User: How does a small protein grip a site that combines a strand edge, greasy helix surfaces and scattered charges? The target is TusD, a bacterial sulfurtransferase complex subunit, and the binder is a 67-residue minibinder.

Target: MRLTILVQCPPQAYSDSLNALNFSAAALKRGHSIDKVFFYGDGVYTAGAQTAAAQDDKSVSELWQNFIEENSIDALVCISSATQRGIIDDERFSRTNTNNMTCLPCYRIAGLGELIDAYQQGHRLIQFH

Starting binder: DDDDDDKELVKIVVENKAPNMARVTVYFPGDGKVLYAYIKSANGDTKELAEKALEFAEKVAEAEEEQ

The predicted pose of the binder on its target:
């Protein structure tokens, strides 16, 4: 299968987010491909650099970062969800606005059009709440 | 040329319902058909839950290929 993983749950919903991560890892182990992992809604907090730094222990955000980097996953963050939550991809804006956080460099901000395009190309959409 | 009355694509939704249980729901476009199953892990093992959810997704993909 060619998979697109959609993560709506925030990193603070540890079990839900970890289930999505474990599903993604199992899919690669079984020989499936992951085209994209798309974070939207509260899921966009997973990609926030300040979110990763605020964890007391190993966070699911750190586990996601490692997975994405180790497997060269195309990890996307929904632009409208990120904007609503103050997550931006420019460190300059993060420094000048205390209500914003920088998106980790392994993520890219994108619109929902990329999700629709992936599905229209026959990718299996797996959504985690 | 557009999709039919269901704008949603065929998708699989996984929801944790307890530390050792997830509900997996499949949404089919067109007729609004919904299938679901509950997936359990003996020891709350998230890897086992994820593997069972993946097996379900594989079965859905096989069924769609037969159409």
């Amino acid at each position: 299968m060619r998979l697109t993983i959609l993560v709506q749950c925030p990193p603070q919903a540890y079990s839900d987010s970890l289930n999505a991560l474990n599903f993604s890892a199992a899919a690669l182990k079984r020989g499936h491909s992951i085209d994209k992992v798309f974070f939207y809604g509260d899921g966009v907090y997973t990609a926030g650099a300040q979110t990763a730094a605020a964890q007391d222990d190993k966070s699911v955000s750190e586990l996601w970062q490692n997975f994405i980097e180790e497997n060269s996953i195309d990890a996307l963050v929904c632009i409208s969800s990120a904007t609503q939550r103050g997550i931006i991809d420019d460190e300059r804006f993060s420094r000048t606005n205390t209500n914003n956080m920088t998106c980790l460099p392994c993520y890219r901000i994108a619109g929902l059009g990329e999700l629709i395009d992936a599905y229209q190309q026959g990718h299996r959409l797996i959504q985690f709440h | 040329d557009d999709d039919d009355d269901d704008k949603e694509l065929v998708k699989i939704v996984v929801e944790n319902k307890a530390p050792n249980m997830a509900r997996v729901t499949v949404y089919f476009p067109g007729d609004g058909k919904v299938l679901y199953a509950y997936i359990k892990s003996a020891n709350g093992d998230t890897k086992e839950l994820a593997e069972k959810a993946l097996e379900f997704a594989e079965k859905v993909a096989e069924a769609e290929e037969e159409q």

Expert: It has to satisfy backbone hydrogen bonds and cover nonpolar surface without stranding polar groups. The starting binder pairs its first strand with the target's Leu125 and Gln127 and lays its helix across the target's Phe23. All structures and outcomes here are computed predictions about the interface, not measurements.

User: The binder's helical Leu49 grazes the target's Asn19. What does Leu49Val do?

Expert: It is predicted to be harmless. Valine grazes Asn19 too, so this marginal contact seems to need little bulk. The starting design remains the baseline, which changes only when a candidate beats it.

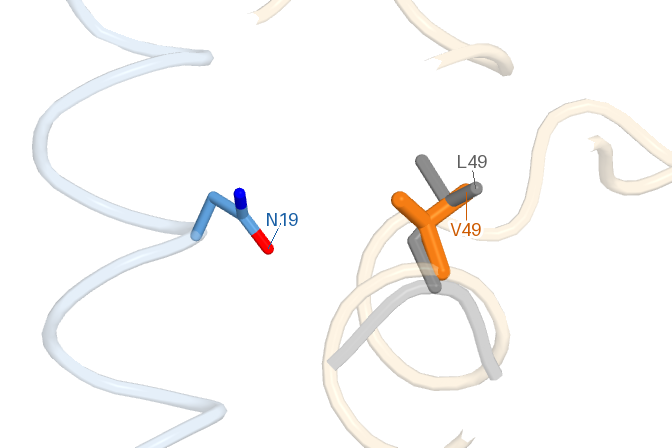
Leu49Val beside the target's Asn19, with the old side chain gray, the new one orange and target residues blue. Throughout, dashed lines are the polar contacts of just the one model drawn; the text follows the consensus of the predictions, so the two can differ.

User: And Asn16Tyr/Ala61Glu? The binder's Asn16, on the first strand, hydrogen-bonds to the target's Asp16 and Asn19, while its helical Ala61 touches the target's Met1.

Expert: The pair comes out level in the prediction. Tyrosine rests against the target's Ser15 and Asp16 without those hydrogen bonds, while glutamate keeps Met1 and forms a salt bridge with the target's Arg124. Gains and losses may cancel.

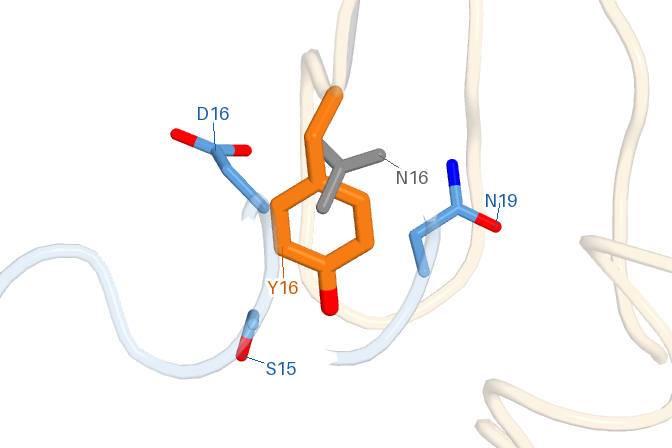
Asn16Tyr with the target's Ser15, Asp16 and Asn19.

User: The binder's first-strand Val10 brushes the target's Tyr119, Arg124 and Leu125. How does Val10Leu fare?

Expert: Predicted binding is about the same. Leucine reaches Arg124 more fully, but leaning on a flexible, charged side chain probably earns little.

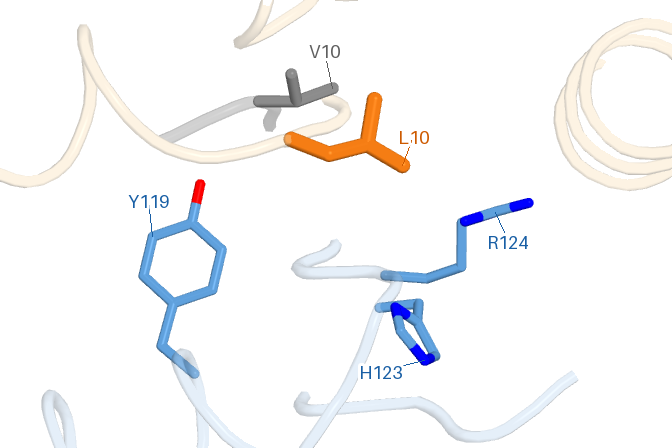
Val10Leu with the target's Tyr119, His123 and Arg124.

User: What about Val60Ile/Ala61Gly in the helix? Val60 skims the target's Arg124, and Ala61 touches its Met1.

Expert: This is expected neither to help nor to hurt. Both new residues only skim Arg124, and the Met1 contact goes, suggesting that alanine's methyl group contributes little.

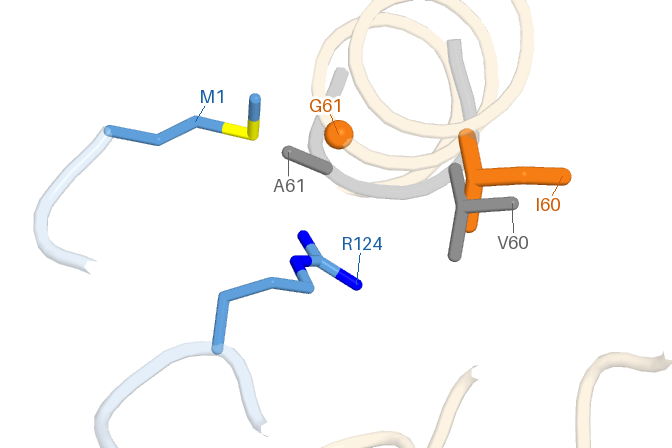
Val60Ile/Ala61Gly near the target's Met1 and Arg124.

User: In Asn43Ala/Ala57Val, the binder's loop residue Asn43 has no lasting target contact, and its helical Ala57 hardly reaches the target's Met1. What happens?

Expert: The candidate is predicted to bind better and becomes the baseline. Ala43 stays clear, while Val57 settles against the target's Met1 and Phe23. Filling that nonpolar space is a plausible reason, though neither replacement is tested alone.

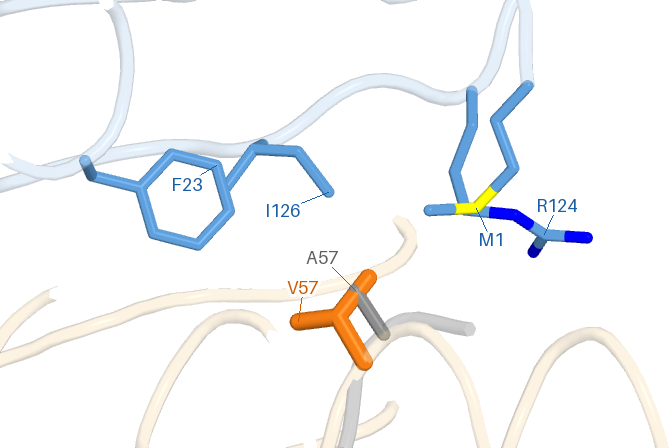
Ala57Val among the target's Met1, Phe23, Arg124 and Ile126.

User: Asp1Glu/Pro29Ala changes two binder loop residues. Asp1 has no steady contact, and Pro29 grazes the target's Tyr119. Does it matter?

Expert: The prediction shows no real change. Neither new residue engages the target, and the binder's Leu9 loses its packing on Tyr119 at no evident cost.

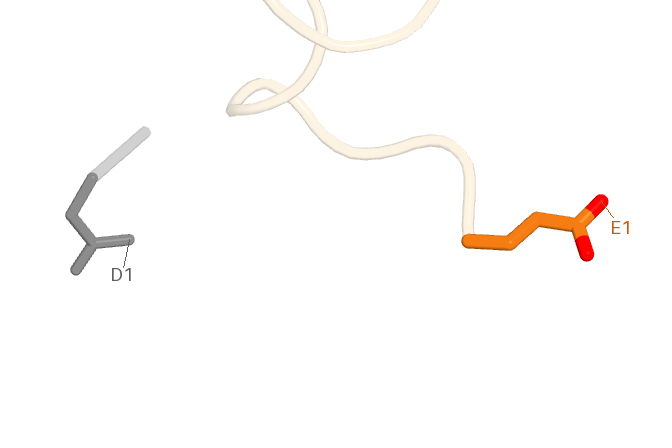
Asp1Glu, with the old binder laid onto the new pose and no target residue close enough to draw.

User: How about Glu8Leu/Asn16Gln? The binder's loop residue Glu8 brushes the target's Tyr119, and Asn16 hydrogen-bonds to the target's Ser15 backbone, Asp16 and Asn19.

Expert: Together they are predicted to be harmless. Leucine packs against Tyr119, and glutamine touches Ser15 and Asp16 without the hydrogen bonds. Either the effects offset each other or both are small.

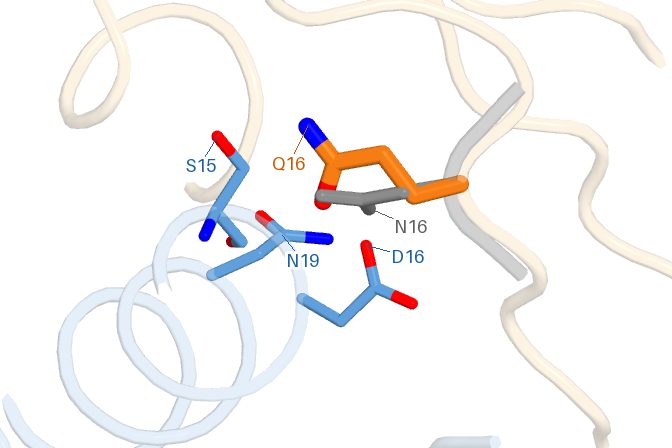
Asn16Gln with the target's Ser15, Asp16 and Asn19.

User: And Glu8Arg/Lys47Arg? Glu8 brushes the target's Tyr119, and the binder's helical Lys47 just reaches the target's Asn22.

Expert: Predicted binding holds steady. Arg8 makes no lasting contact, and Arg47 keeps both lysine's charge and its faint touch on Asn22, so the interface probably sees little difference.

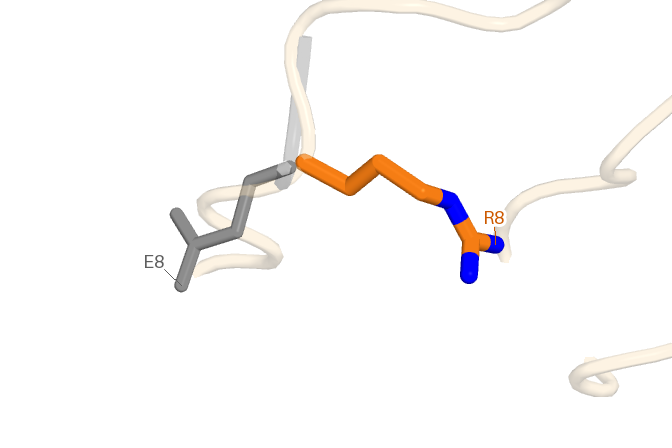
Glu8Arg, with no target residue near enough to show.

User: What does Asn16Ile do alone, given asparagine's hydrogen bonds to the target's Ser15, Asp16 and Asn19?

Expert: It comes out even in the prediction. Isoleucine packs against the target's Asp16 and Asn19, with a backbone hydrogen bond to Asp16, while the binder's Val14 loses its bond to the target's His129. Asparagine's amide appears dispensable.

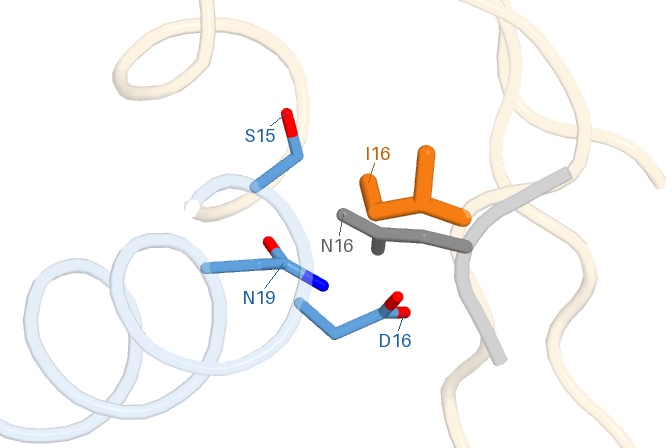
Asn16Ile with the target's Ser15, Asp16 and Asn19.

User: The binder's Val14 pairs its backbone with the target's Gln127 and His129 and packs against Phe128. What of Val14Asn?

Expert: That is expected to hurt. No reliable pose emerges, so there are no new contacts to read. Asparagine is polar and less suited to strands than valine, which may undermine both packing and pairing.

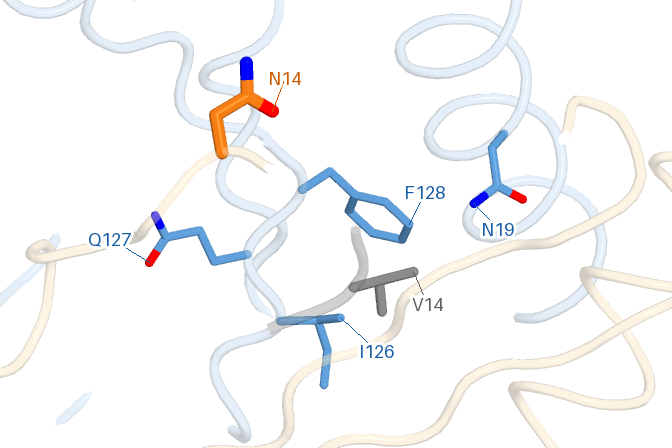
Val14Asn laid onto the baseline's pose, with the target's Asn19, Ile126, Gln127 and Phe128.

User: Tyr38, on the binder's third strand, has no steady contact with the target. What does Tyr38Phe do?

Expert: It is predicted to be helpful and joins the baseline. Phenylalanine also stays off the target. Elsewhere, the binder's Glu15 gains a hydrogen bond to the target's His129, its Asn16 loses one to the target's Asp16, and its Leu9 shifts from Tyr119 to Gly122. These contacts don't clearly explain the gain.

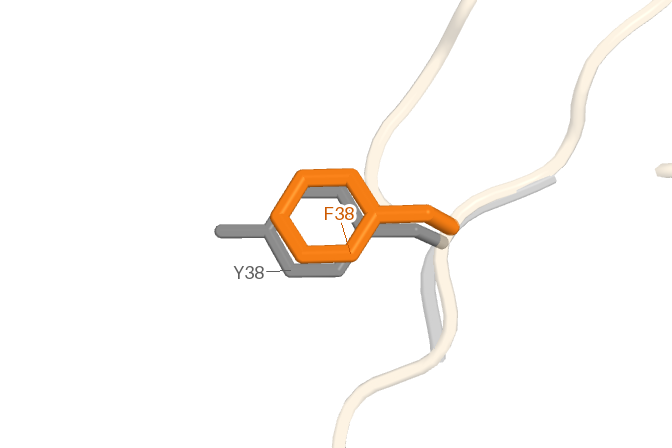
Tyr38Phe, with no target residue within drawing range.

User: What about Asp45Ala/Ala61Met? The binder's loop residue Asp45 makes no lasting contact, and Ala61 now touches the target's Met1 and Arg124.

Expert: This pair is predicted to boost binding, and both are carried forward. Ala45 stays clear, and Met61 contacts Met1 and Arg124. The binder's Glu8 gains a backbone hydrogen bond to Arg124 and its Val10 packs there, while its Glu15 leaves His129. Methionine's long nonpolar chain may cover this patch better, but removing Asp45 could also contribute.

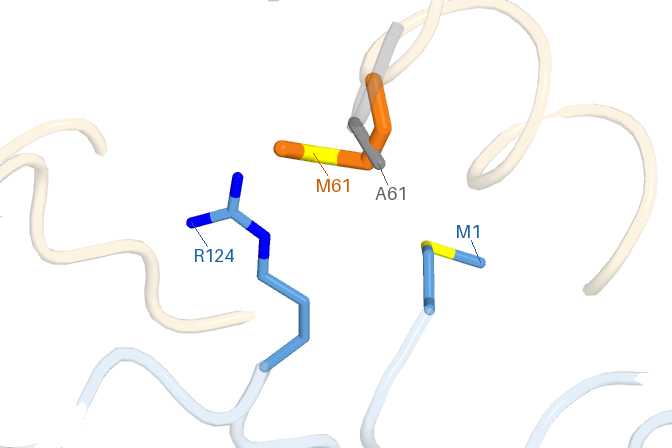
Ala61Met with the target's Met1 and Arg124.

User: And Val14Arg/Asn16Ile? Val14 has its strand pairing and Phe128 contact, while Asn16 touches the target's Asp16 and hydrogen-bonds to its Asn19.

Expert: The candidate is predicted to bind far worse. The pose shifts, neither new residue holds a contact, and the binder's Ile12 loses its backbone pairing with the target's Leu125. Since Asn16Ile alone is tolerated on an earlier baseline, the likely cause is a long, charged arginine in valine's nonpolar spot.

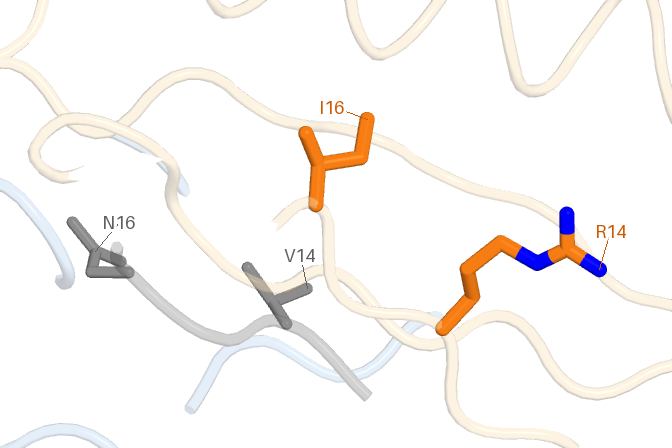
Val14Arg/Asn16Ile, with the old binder laid onto the new pose and no target residue close enough to draw.

User: In the binder's helix, Leu54 lies against the target's Phe23, Ala26, Ala27 and Arg30, while Glu55 has no steady contact. How does Leu54Gln/Glu55Arg fare?

Expert: It comes out far behind in the prediction. Glutamine keeps those neighbors and hydrogen-bonds to the target's His32, but puts a polar amide on a largely greasy patch. Arg55 brings positive charge against the target's Arg30, and some backbone bonds along the strand disappear. Either replacement could be responsible, or both.

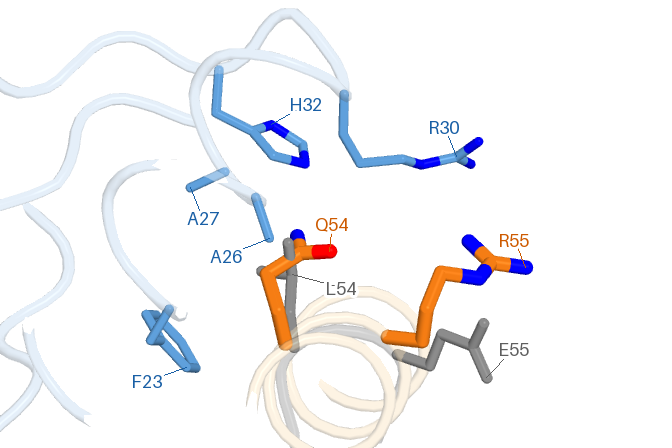
Leu54Gln/Glu55Arg with the target's Phe23, Ala26, Ala27, Arg30 and His32.

User: What does Val14Leu do to the position that pairs with the target's Gln127 and His129 and touches Phe128?

Expert: It is predicted to diminish binding. Leucine contacts the target's Asn19 instead, losing both the pairing and Phe128. Being nonpolar is apparently not enough: valine's compact, beta-branched shape probably matters too.

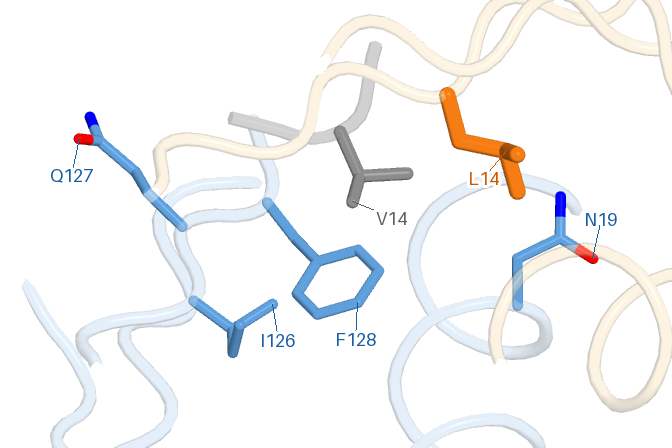
Val14Leu with the target's Asn19, Ile126, Gln127 and Phe128.

User: And Asn16Asp, where the binder's asparagine touches the target's Asp16 and hydrogen-bonds to its Asn19?

Expert: This replacement is predicted to be harmful. The Asn19 bond survives, but the new carboxylate sits beside the target's Asp16. Repulsion would explain why uncharged residues of varied shape are tolerated here and aspartate is not.

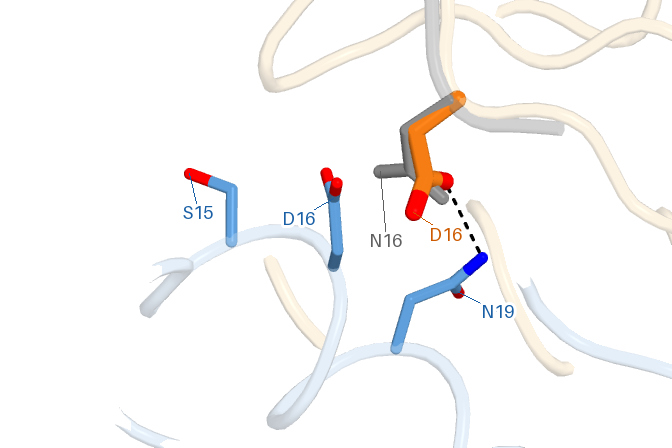
Asn16Asp with the target's Ser15, Asp16 and Asn19.

User: The binder's Met61 rests on the target's Met1 and Arg124. What about Met61Glu?

Expert: Predicted binding is worse. Glutamate keeps Met1 and forms a salt bridge with Arg124, but the binder's Glu8 loses its backbone bond to that arginine. An exposed salt bridge may be worth less than methionine's packing, which fits glutamate bringing no gain over alanine in the earlier pair.

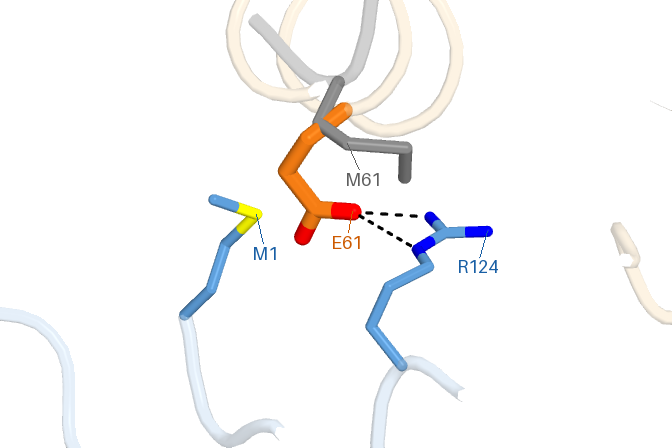
Met61Glu with the target's Met1 and Arg124.

User: The binder's Lys47 only grazes the target's Asn22. What does Lys47Glu do?

Expert: It comes out ahead in the prediction and enters the baseline. Glutamate still only grazes Asn22, but the binder's Leu9 now packs against the target's His123, and its Val10 pairs with the His123 backbone. Longer strand pairing may account for the gain, though local contacts don't show how position 47 brings it about.

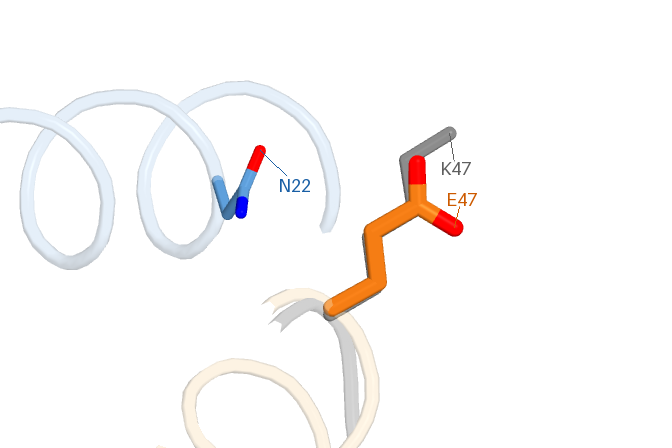
Lys47Glu beside the target's Asn22.

User: How about Glu8Lys/Glu47Asp? The binder's Glu8 has a backbone bond to the target's Arg124, and Glu47 grazes its Asn22.

Expert: The pair is expected to hurt. Lys8 keeps the backbone bond and Asp47 hydrogen-bonds to Asn22, yet the binder's Leu9 and Val10 lose their contacts with the target's His123. Shorter strand pairing may be the cost, but it can't be assigned to either replacement.

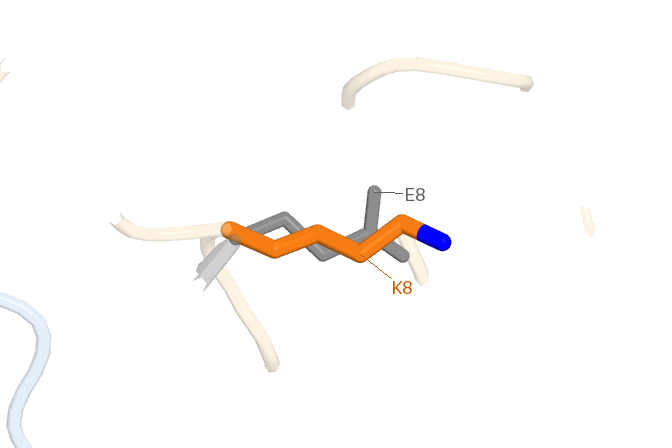
Glu8Lys, with no target residue near enough to draw.

User: Which design stands best, and what does this target want from a binder?

Expert: The best carries Tyr38Phe/Asn43Ala/Asp45Ala/Lys47Glu/Ala57Val/Ala61Met. It is predicted to bind far better than the start, with a confidently modelled interface.

Final binder: DDDDDDKELVKIVVENKAPNMARVTVYFPGDGKVLYAFIKSAAGATEELAEKALEFVEKVMEAEEEQ

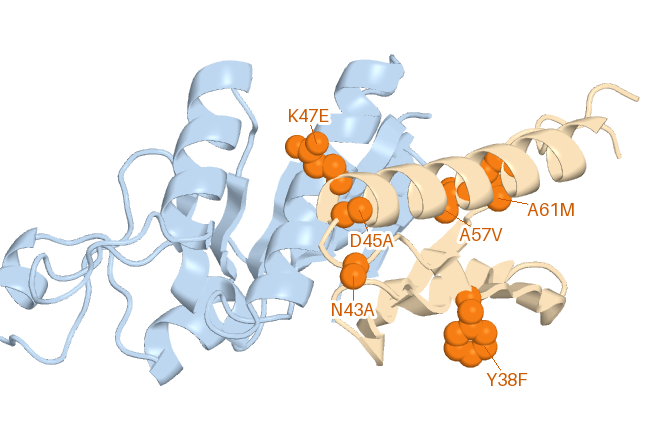
The whole final complex, with the target pale blue, the binder pale orange and side chains that differ from the start as orange spheres.

The predictions favor a strand whose Val10, Ile12 and Val14 pair with the target's edge from His123 to His129, with compact valine at position 14 against Phe128. They also favor a nonpolar helix face: Ala50, Ala53 and Leu54 over the target's Phe23, Val57 on its Met1, and Met61 on its Met1 and Arg124. At the rim, the binder's Glu58 meets the target's Arg30 and His32. Binder position 16 accepts varied uncharged side chains, while Phe38 and Glu47 seem to help indirectly.

The predictions disfavor polar or larger residues at binder position 14, negative charge beside the target's Asp16, and trading Met61 for a salt bridge. They also argue against a polar residue at position 54 combined with positive charge beside the target's Arg30.